# Antibody Fv design against the antitoxin Phd_YefM

The target is the antitoxin Phd_YefM of a type II toxin-antitoxin system from Hydromonas duriensis.

Target sequence: MLTLTSSEAQNTFGSVIDRSQREIVSVTRRGRVATLVMSPQVLEDYVDGILAMQAERNGMLTAEESEAVLNKFRHA

Starting Fv, numbered sequentially along each chain: VH: QVQLVQSGAEVKKPGASVKVSCKASGYTFTSSYMHWVRQAPGQGLEWMGYINPDTGFAEYNQKFKDRVTMTRDTSTSTVYMELSSLRSEDTAVYYCAREKGFTSIIDYWGQGTLVTVSS VL: DVVMTQSPLSLPVTLGQPASISCRSSQSLVDFLGTNYLHWFQQRPGQSPRRLIYKASNRASGVPDRFSGSGSGTDFTLKISRVEAEDVGVYYCSQSHQLPFTFGGGTKVEIK

Structure prediction before any mutation:
């Protein structure tokens, strides 16, 4: 993801707002990430993605069952 | 299927301006940033900036910010880069390059537009 | 600005032999999720750049598996396992971790 120092973020705040409507922008202080900037929609998309990955891991299938499911789609 | 087709070569005198076009096809024009990158003869690549075709917002490399303007026309799926106060050092091939979505990853490049600045 | 340093500048290689290109950045290119925003482009003679590798190690679609990328943080490598005649050109590393985006100086691969 795009990463800016605090000074760069301040100097280019229009760019931070514009890009953060669609992705996370990372802001650093002293070389470490201090702040993430994102729109509510970007946050929702990431939360939805995490929940989907957890459902896939927790309730989906063993490795053998996963391979059987994948084989159904490989020939589609 | 993604294609970026640029306008033809230009010859300019120092102090003039040039406006290069890049027509996009094969994807949703407003869903991806468009970058401009130049390459002087025999040299490497230099990032000039990008435009969000959805909003028209542009961010420029500070080296060019006083001389470069990027615009777009959504009705023709075309972005433009205008470079003013041309110098001989501005002689280069100018590329438009698509960023896939808003991922910061450039994936497709235009064919390039040679701009020659000579007295 | 993040300075990208490639080596070697010129790389003559015998057909069928491996090639290795180094890229170093003046700052770390890893984000807080562990993703490296380091990419490789190939520019064949007279052509536009073409994406080869993105996020350090992912081959772009249509790129042969003889190309591989590795590395993390500030030290990255592009490898060609067996160089073919069509691999002649200039290879650039690039970073998109922060603005401005910057490129390495390029490595010219030639068949000797």
């Amino acid at each position: 993801m795009l990463t800016l120092t605090s000074s760069e973020a301040q100097n280019t705040f229009g760019s931070v707002i514009d890009r953060s409507q669609r992705e996370i922008v990372s802001v650093t202080r002293r070389g470490r990430v201090a702040t993430l900037v994102m729109s509510p929609q970007v946050l929702e998309d990431y939360v939805d993605g995490i929940l989907a990955m957890q459902a896939e891991r927790n309730g989906m299938l063993t490795a053998e069952e996963s391979e059987a499911v994948l084989n159904k789609f490989r020939h589609a | 299927q993604v294609q970026l087709v640029q306008s033809g070569a230009e010859v300019k005198k120092p102090g003039a301006s040039v406006k290069v076009s890049c027509k996009a096809s094969g994807y949703t024009f407003t869903s991806s940033y468009m970058h401009w990158v130049r390459q002087a003869p025999g040299q490497g690549l230099e990032w000039m900036g990008y435009i969000n075709p959805d909003t028209g917002f542009a961010e420029y490399n500070q080296k060019f910010k006083d001389r470069v303007t990027m615009t777009r026309d959504t009705s023709t799926s075309t972005v433009y880069m205008e470079l003013s106060s041309l110098r001989s050092e501005d002689t280069a091939v100018y590329y438009c390059a698509r960023e896939k979505g808003f991922t910061s990853i450039i994936d497709y490049w235009g064919q390039g537009t040679l701009v020659t600045v000579s007295s | 600005d993040v300075v990208m340093t490639q080596s070697p500048l010129s790389l003559p290689v015998t057909l069928g032999q491996p090639a290795s290109i180094s890229c170093r950045s003046s700052q770390s290119l890893v984000d807080f999720l562990g993703t490296n925003y380091l990419h490789w482009f190939q520019q064949r003679p007279g052509q536009s750049p073409r994406r080869l590798i993105y996020k350090a190690s992912n081959r772009a679609s249509g790129v042969p598996d003889r190309f591989s990328g590795s590395g993390s943080g500030t030290d990255f490598t592009l490898k060609i396992s067996r160089v073919e005649a069509e691999d002649v050109g200039v290879y650039y590393c690039s970073q998109s971790h922060q603005l401005p985006f910057t490129f390495g100086g390029g490595t010219k691969v030639e068949i000797k």

All structures and binding effects here are predicted, and none is measured.

## Around target Asp18, Arg19 and Met1

Step 1 makes VH T55H and VL D31I. VH Thr55 hydrogen-bonds to target Asp18, while VL Asp31 rests against target Met1 and bonds to its backbone. The predicted affinity trails that of the starting design, which stays the best design so far. No reliable pose emerges. Isoleucine cannot make a side-chain hydrogen bond, and histidine may fit poorly beside target Asp18.

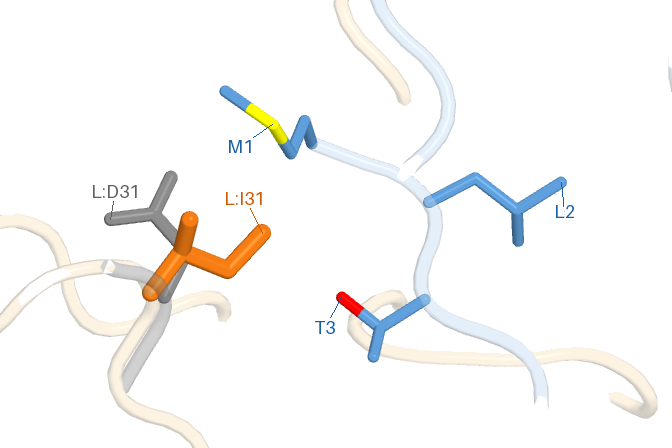
VL D31I overlaid on the earlier pose, with the old side chain gray, the new one orange, and target Met1, Leu2 and Thr3 blue. In every panel, a dashed line is a polar contact in that particular model; a bond that most other predictions lack is treated as absent in the text.

Step 2 alters the binder by VH Y33R and N52S. Both old residues hydrogen-bond to target Asp18, and VH Tyr33 also lies against target Arg19 and bonds to its backbone. The modelled grip loosens. The new contacts are uncertain, but an arginine so near target Arg19 could be repelled.

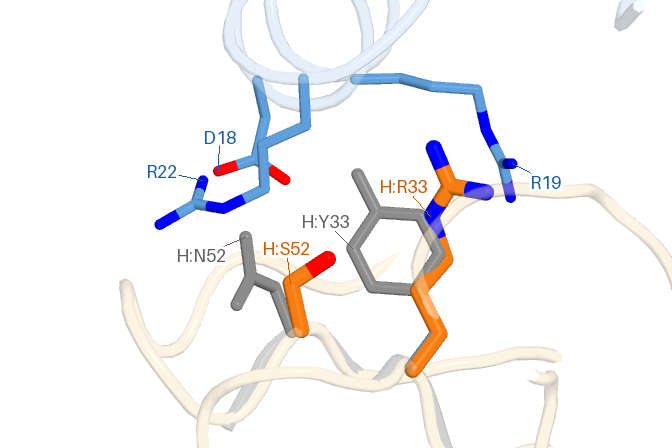
VH Y33R and N52S overlaid on the earlier pose, with target Asp18, Arg19 and Arg22.

Step 3 pairs VH E99L and F102W. VH Glu99 forms a salt bridge with target Arg19, and VH Phe102 leans on target Arg22. The variant shows poorer predicted binding. It cannot be placed with confidence, though leucine's inability to pair with arginine is a likely cost.

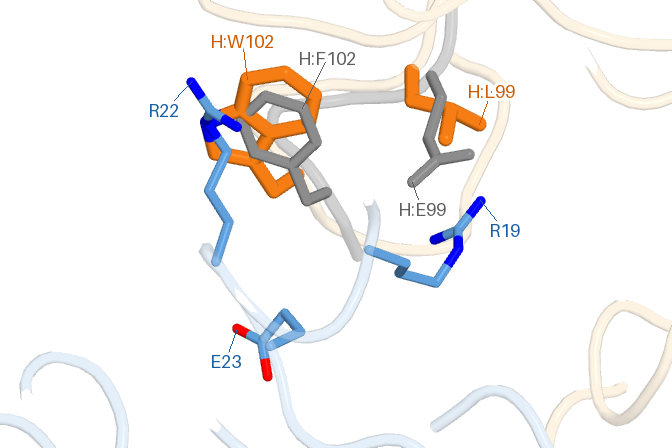
VH E99L and F102W overlaid on the earlier pose, with target Arg19, Arg22 and Glu23.

Step 4 tries VH Y33W and VL F101I. The tyrosine engages target Asp18 and Arg19, whereas the phenylalanine only grazes target Leu2. Introducing these swaps is expected to lower binding. The pose is unresolved, but tryptophan lacks the hydroxyl that probably serves target Asp18.

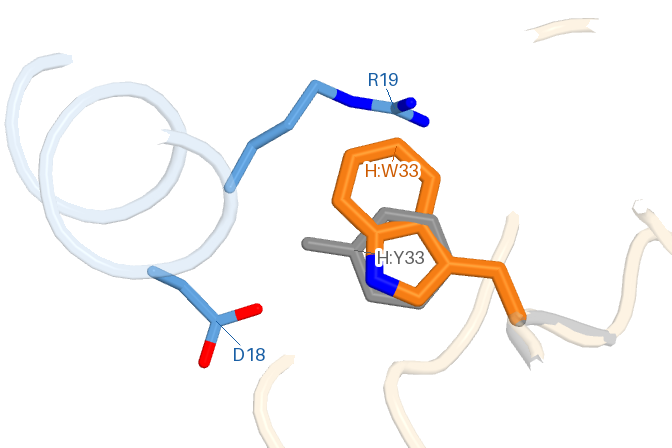
VH Y33W overlaid on the earlier pose, with target Asp18 and Arg19.

Step 5 combines VH Y50F, D54N and E99D. The old residues respectively hydrogen-bond to target Ser15 and form salt bridges with target Arg22 and Arg19. With these swaps in place, the prediction is that the Fv binds worse. No dependable structure results. Although conservative, the swaps remove a hydroxyl, neutralize one acid and shorten another, any of which could matter.

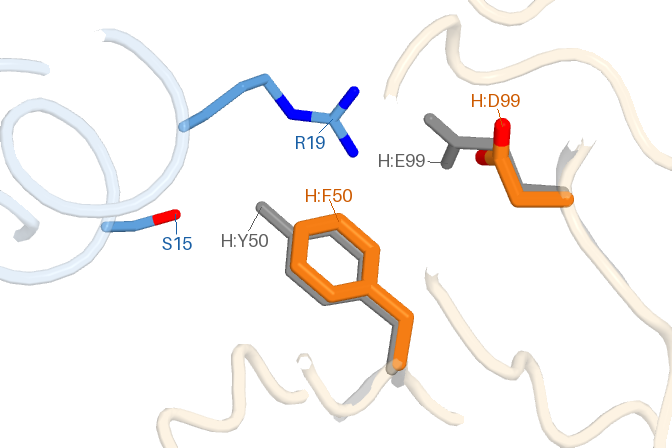
VH Y50F and E99D overlaid on the earlier pose, with target Ser15 and Arg19.

Step 6 makes VH D54Y and T55V, where the aspartate pairs with target Arg22 and the threonine bonds to target Asp18. Computed affinity falls short of the best design so far. The placement is doubtful, and neither new side chain can reproduce its predecessor's interaction, which may explain the decline.

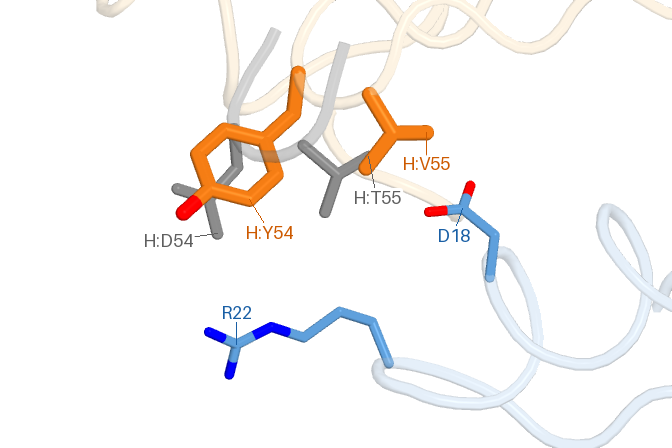
VH D54Y and T55V with target Asp18 and Arg22.

## The target's N-terminus and the CDR-H2 edge

Step 7 alters the binder by VL N58K and H97T. VL Asn58 has no lasting target contact, while VL His97 sits against target Thr3 and hydrogen-bonds through both backbone and side chain. The predicted grip weakens. Without a trustworthy pose, the cause remains open.

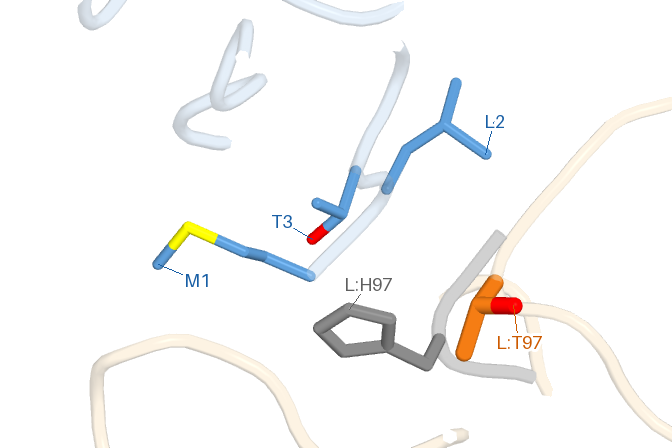
VL H97T with target Met1, Leu2 and Thr3.

Step 8 joins VH D54Y with VL D31N, replacing the acids that meet target Arg22 and the backbone of target Met1. The variant shows poorer modelled binding. Its contacts are undetermined, but less negative charge near the arginine or the target's amino terminus may be responsible.

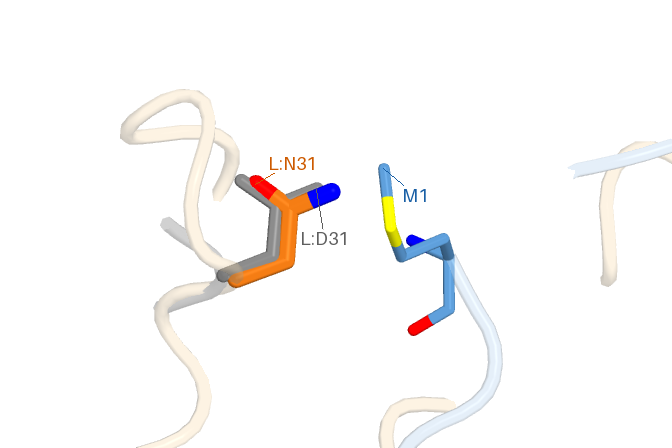
VL D31N overlaid on the earlier pose, with target Met1.

Step 9 groups VL D31N, H97L and F101Y. The old residues respectively bond to target Met1, bond to target Thr3 and brush target Leu2. Introducing all three is predicted to lower binding. No clear pose forms, and although VL D31N recurs, its effect is never isolated.

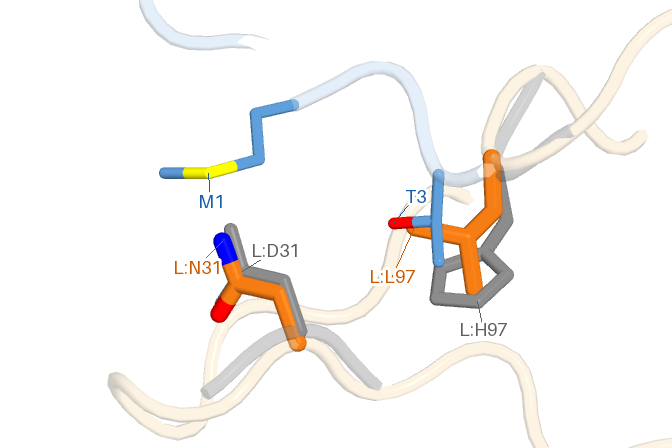
VL H97L and D31N overlaid on the earlier pose, with target Met1 and Thr3.

Step 10 applies VH E59T and VL H97S, still to the starting design. VH Glu59 lies against target Thr12 and Ser15, and VL His97 holds target Thr3. With this pair in place, the Fv is expected to bind better, and both swaps carry forward. VH Thr59 hydrogen-bonds to target Ser15, while VH Tyr50 switches from that serine to target Arg19. VL Ser97 keeps only the backbone bond to target Thr3, suggesting that the histidine ring is dispensable, and VL Phe101 settles against target Leu2.

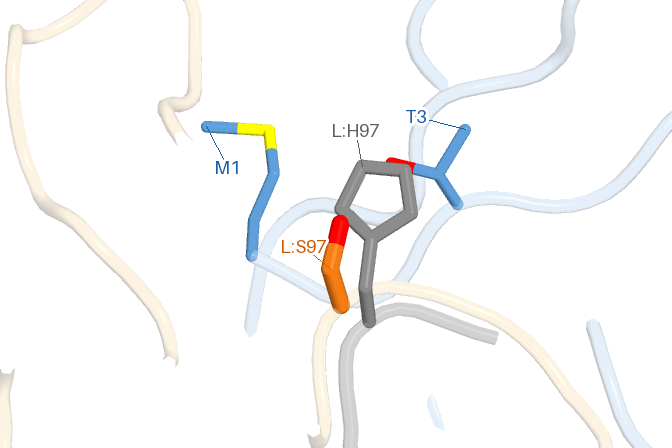
VL H97S with target Met1 and Thr3.

Step 11 makes VH T55N and VL L99I. The threonine touches and hydrogen-bonds to target Asp18, and the leucine nestles against target Leu2 and Leu4. Predicted affinity trails that of the best design so far. VL Ile99 keeps both leucine contacts, while VH Asn55 keeps the bond but loses the close fit to target Asp18, a possible cause.

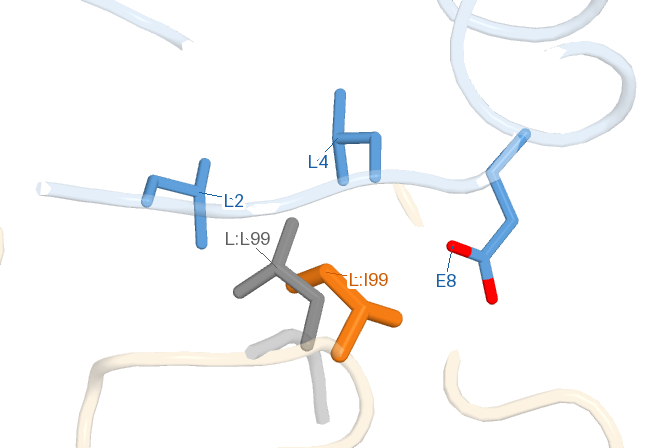
VL L99I with target Leu2, Leu4 and Glu8.

## CDR-H3 and the neighboring loops

Step 12 alters the binder by VH A58T and S104T. The alanine scarcely reaches target Ser15, and the serine hydrogen-bonds to target Arg19. The modelled grip tightens, and both swaps are kept. The VH Thr58 backbone bonds to target Ser15. VH Thr104 only skims target Arg19 and Glu23, but VH Tyr33 regains a bond to that arginine's backbone, and the VH Phe102 backbone also bonds to the arginine. The benefit may come from the loops resettling.

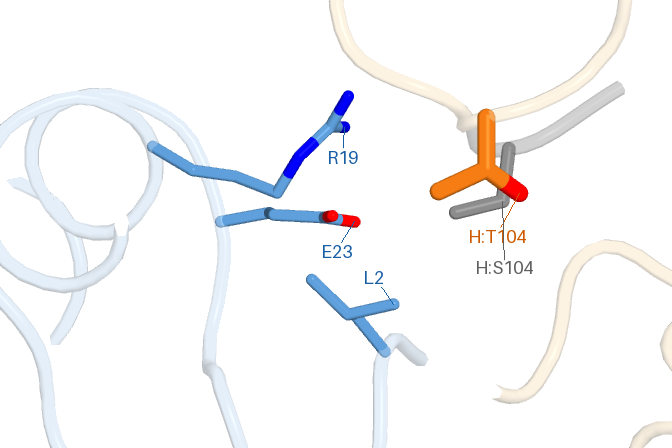
VH S104T with target Leu2, Arg19 and Glu23.

Step 13 tries VL Y37D and S96V. The tyrosine rests on target Met1 and bonds to its backbone, and the serine grazes target Leu2. The variant shows poorer predicted binding and is dropped. Both new residues keep the old contacts, which leaves the result unexplained.

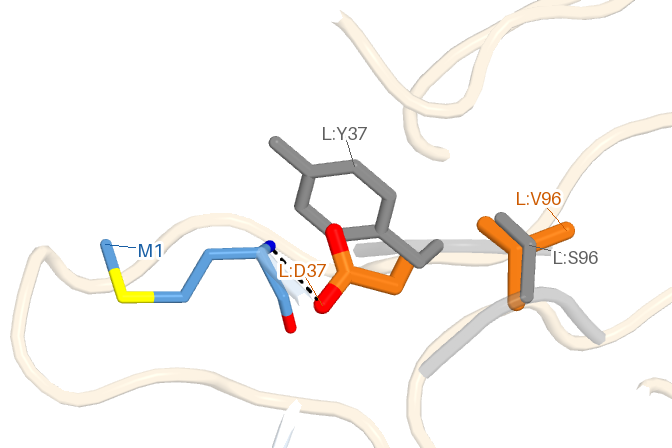
VL Y37D and S96V with target Met1.

Step 14 pairs VH T104N with VL F101W. The threonine lightly touches target Arg19 and Glu23, and the phenylalanine presses on target Leu2. Introducing the pair is expected to lower binding. VH Asn104 gains a hydrogen bond to target Arg19, but VH Tyr33 loses its bonds to target Asp18 and Arg19, and VH Phe102 loses its backbone bond. VL Trp101 hardly meets target Leu2. Larger side chains may be disturbing the surrounding network.

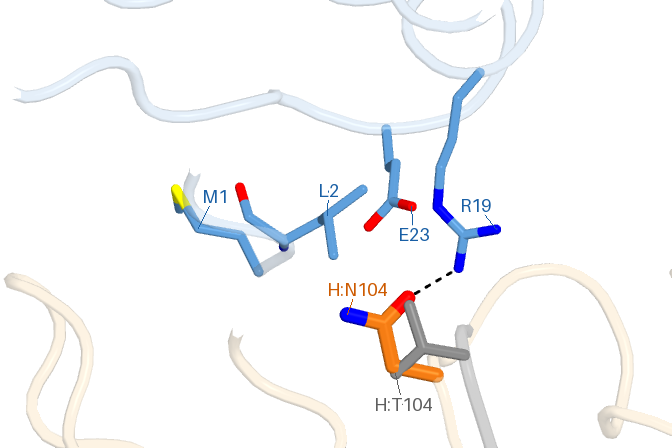
VH T104N with target Met1, Leu2, Arg19 and Glu23.

Step 15 combines VH S32T with VL Y37D and Q98Y. VH Ser32 has no stable target contact, VL Tyr37 holds target Met1, and VL Gln98 brushes target Thr3. With these swaps in place, the Fv is predicted to bind better, and all three carry forward. VH Thr32 still has no steady partner, VL Asp37 retains only the bond to the target Met1 backbone, and VL Tyr98 lies against target Thr3. That added aromatic surface is a plausible contributor, especially as VL Y37D also appears in a losing variant.

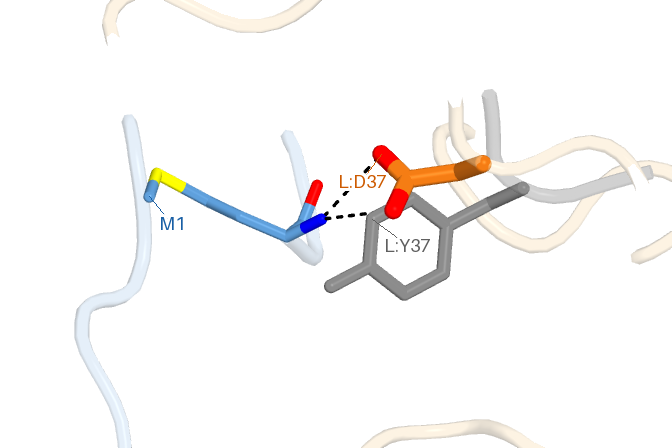
VL Y37D with target Met1.

## The target helix from Asp18 to Arg22

Step 16 makes VH N52D and F102L. The asparagine contacts and hydrogen-bonds to target Asp18, while the phenylalanine leans on target Arg22 and bonds through its backbone to target Arg19. Computed affinity falls far below that of the best design so far. VH Asp52 puts negative charge beside target Asp18, VH Thr55 loses its hold there, and VH Leu102 now meets that aspartate instead of the arginines. Charge repulsion is the likeliest cause, though the swaps are not separated.

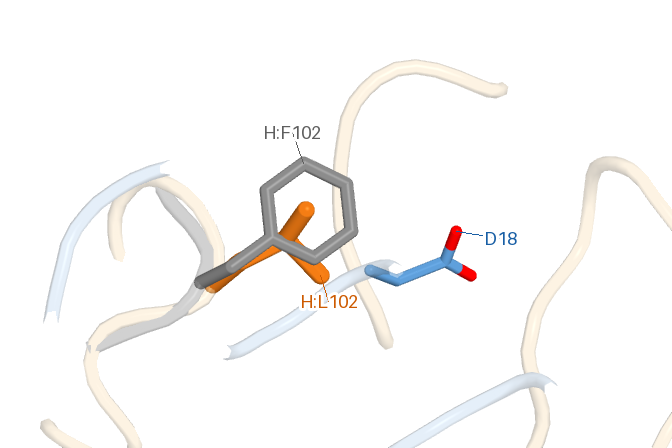
VH F102L with target Asp18, the old binder overlaid on the new pose.

Step 17 alters the binder by VH K100G and F102S. The lysine touches target Ala76, and the phenylalanine engages target Arg19 and Arg22. The predicted grip tightens, and both swaps are kept. VH Ser102 has no persistent contact, and VH Tyr50 loses its bond to target Arg19. However, target Arg22 now bonds to the backbones of VH Gly100 and Ser31, rests against VH Tyr33 and forms a salt bridge with VH Glu99. Removing bulk and a positive charge may let this arginine settle among the loops.

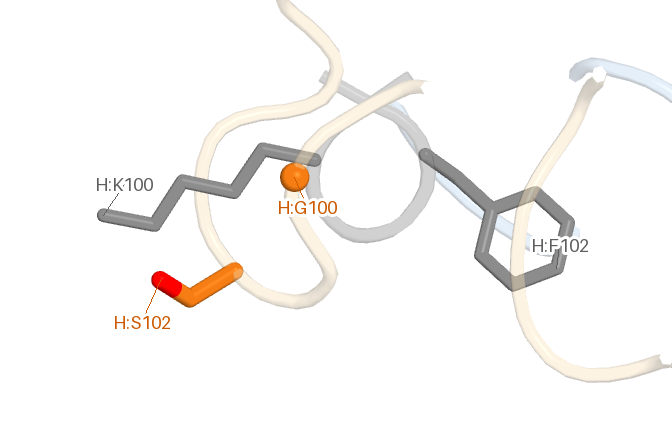
VH K100G and F102S, the old binder overlaid on the new pose, with no target residue near enough to draw.

## The whole interface

The best design overall comes from step 17. It carries VH S32T, A58T, E59T, K100G, F102S and S104T, with VL Y37D, H97S and Q98Y. It is predicted to bind far better than the start, with moderate confidence in the modelled interface.

Final Fv: VH: QVQLVQSGAEVKKPGASVKVSCKASGYTFTSTYMHWVRQAPGQGLEWMGYINPDTGFTTYNQKFKDRVTMTRDTSTSTVYMELSSLRSEDTAVYYCAREGGSTTIIDYWGQGTLVTVSS VL: DVVMTQSPLSLPVTLGQPASISCRSSQSLVDFLGTNDLHWFQQRPGQSPRRLIYKASNRASGVPDRFSGSGSGTDFTLKISRVEAEDVGVYYCSQSSYLPFTFGGGTKVEIK

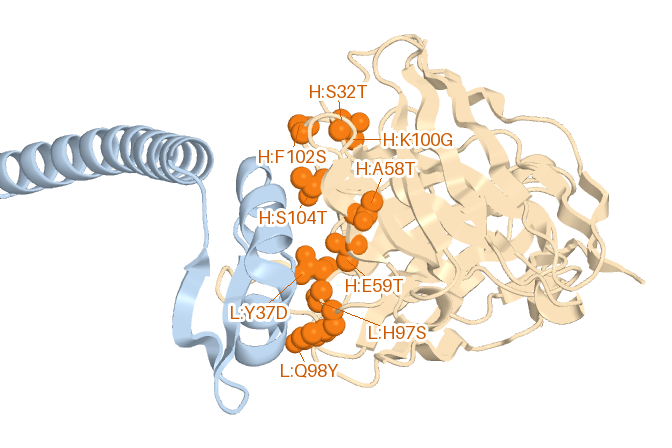
The final complex, with the target pale blue, the binder pale orange and side chains that differ from the start as orange spheres.

On the target helix, the predictions favor neutral hydrogen-bond donors around Asp18, supplied by VH Tyr33, Asn52 and Thr55, with the VH Phe57 ring against target Gly14 and Asp18. Target Arg19 and Arg22 share the long acidic side chain of VH Glu99, with VH Tyr33 and Tyr50 alongside and small residues at VH 100 and 102. The bonds gained earlier to target Ser15 are not evident in the final interface.

At the target's N-terminus, the predictions favor hydrophobic cover plus backbone hydrogen bonds. VL Phe32 and Leu33 flank target Met1, with VL Asp31 touching it and VL Asp37 bonding to its backbone. VL Leu99 covers target Leu2 and Leu4, helped at Leu2 by VL Phe101, while VL Ser97 and Tyr98 hold target Thr3.

The predictions argue against placing like charges beside target Asp18 or Arg19, removing the donors around that aspartate, shortening or neutralizing VH Glu99, neutralizing VL Asp31, and crowding VH 104 and VL 101. Every step combines swaps, so these preferences for single positions remain inferences.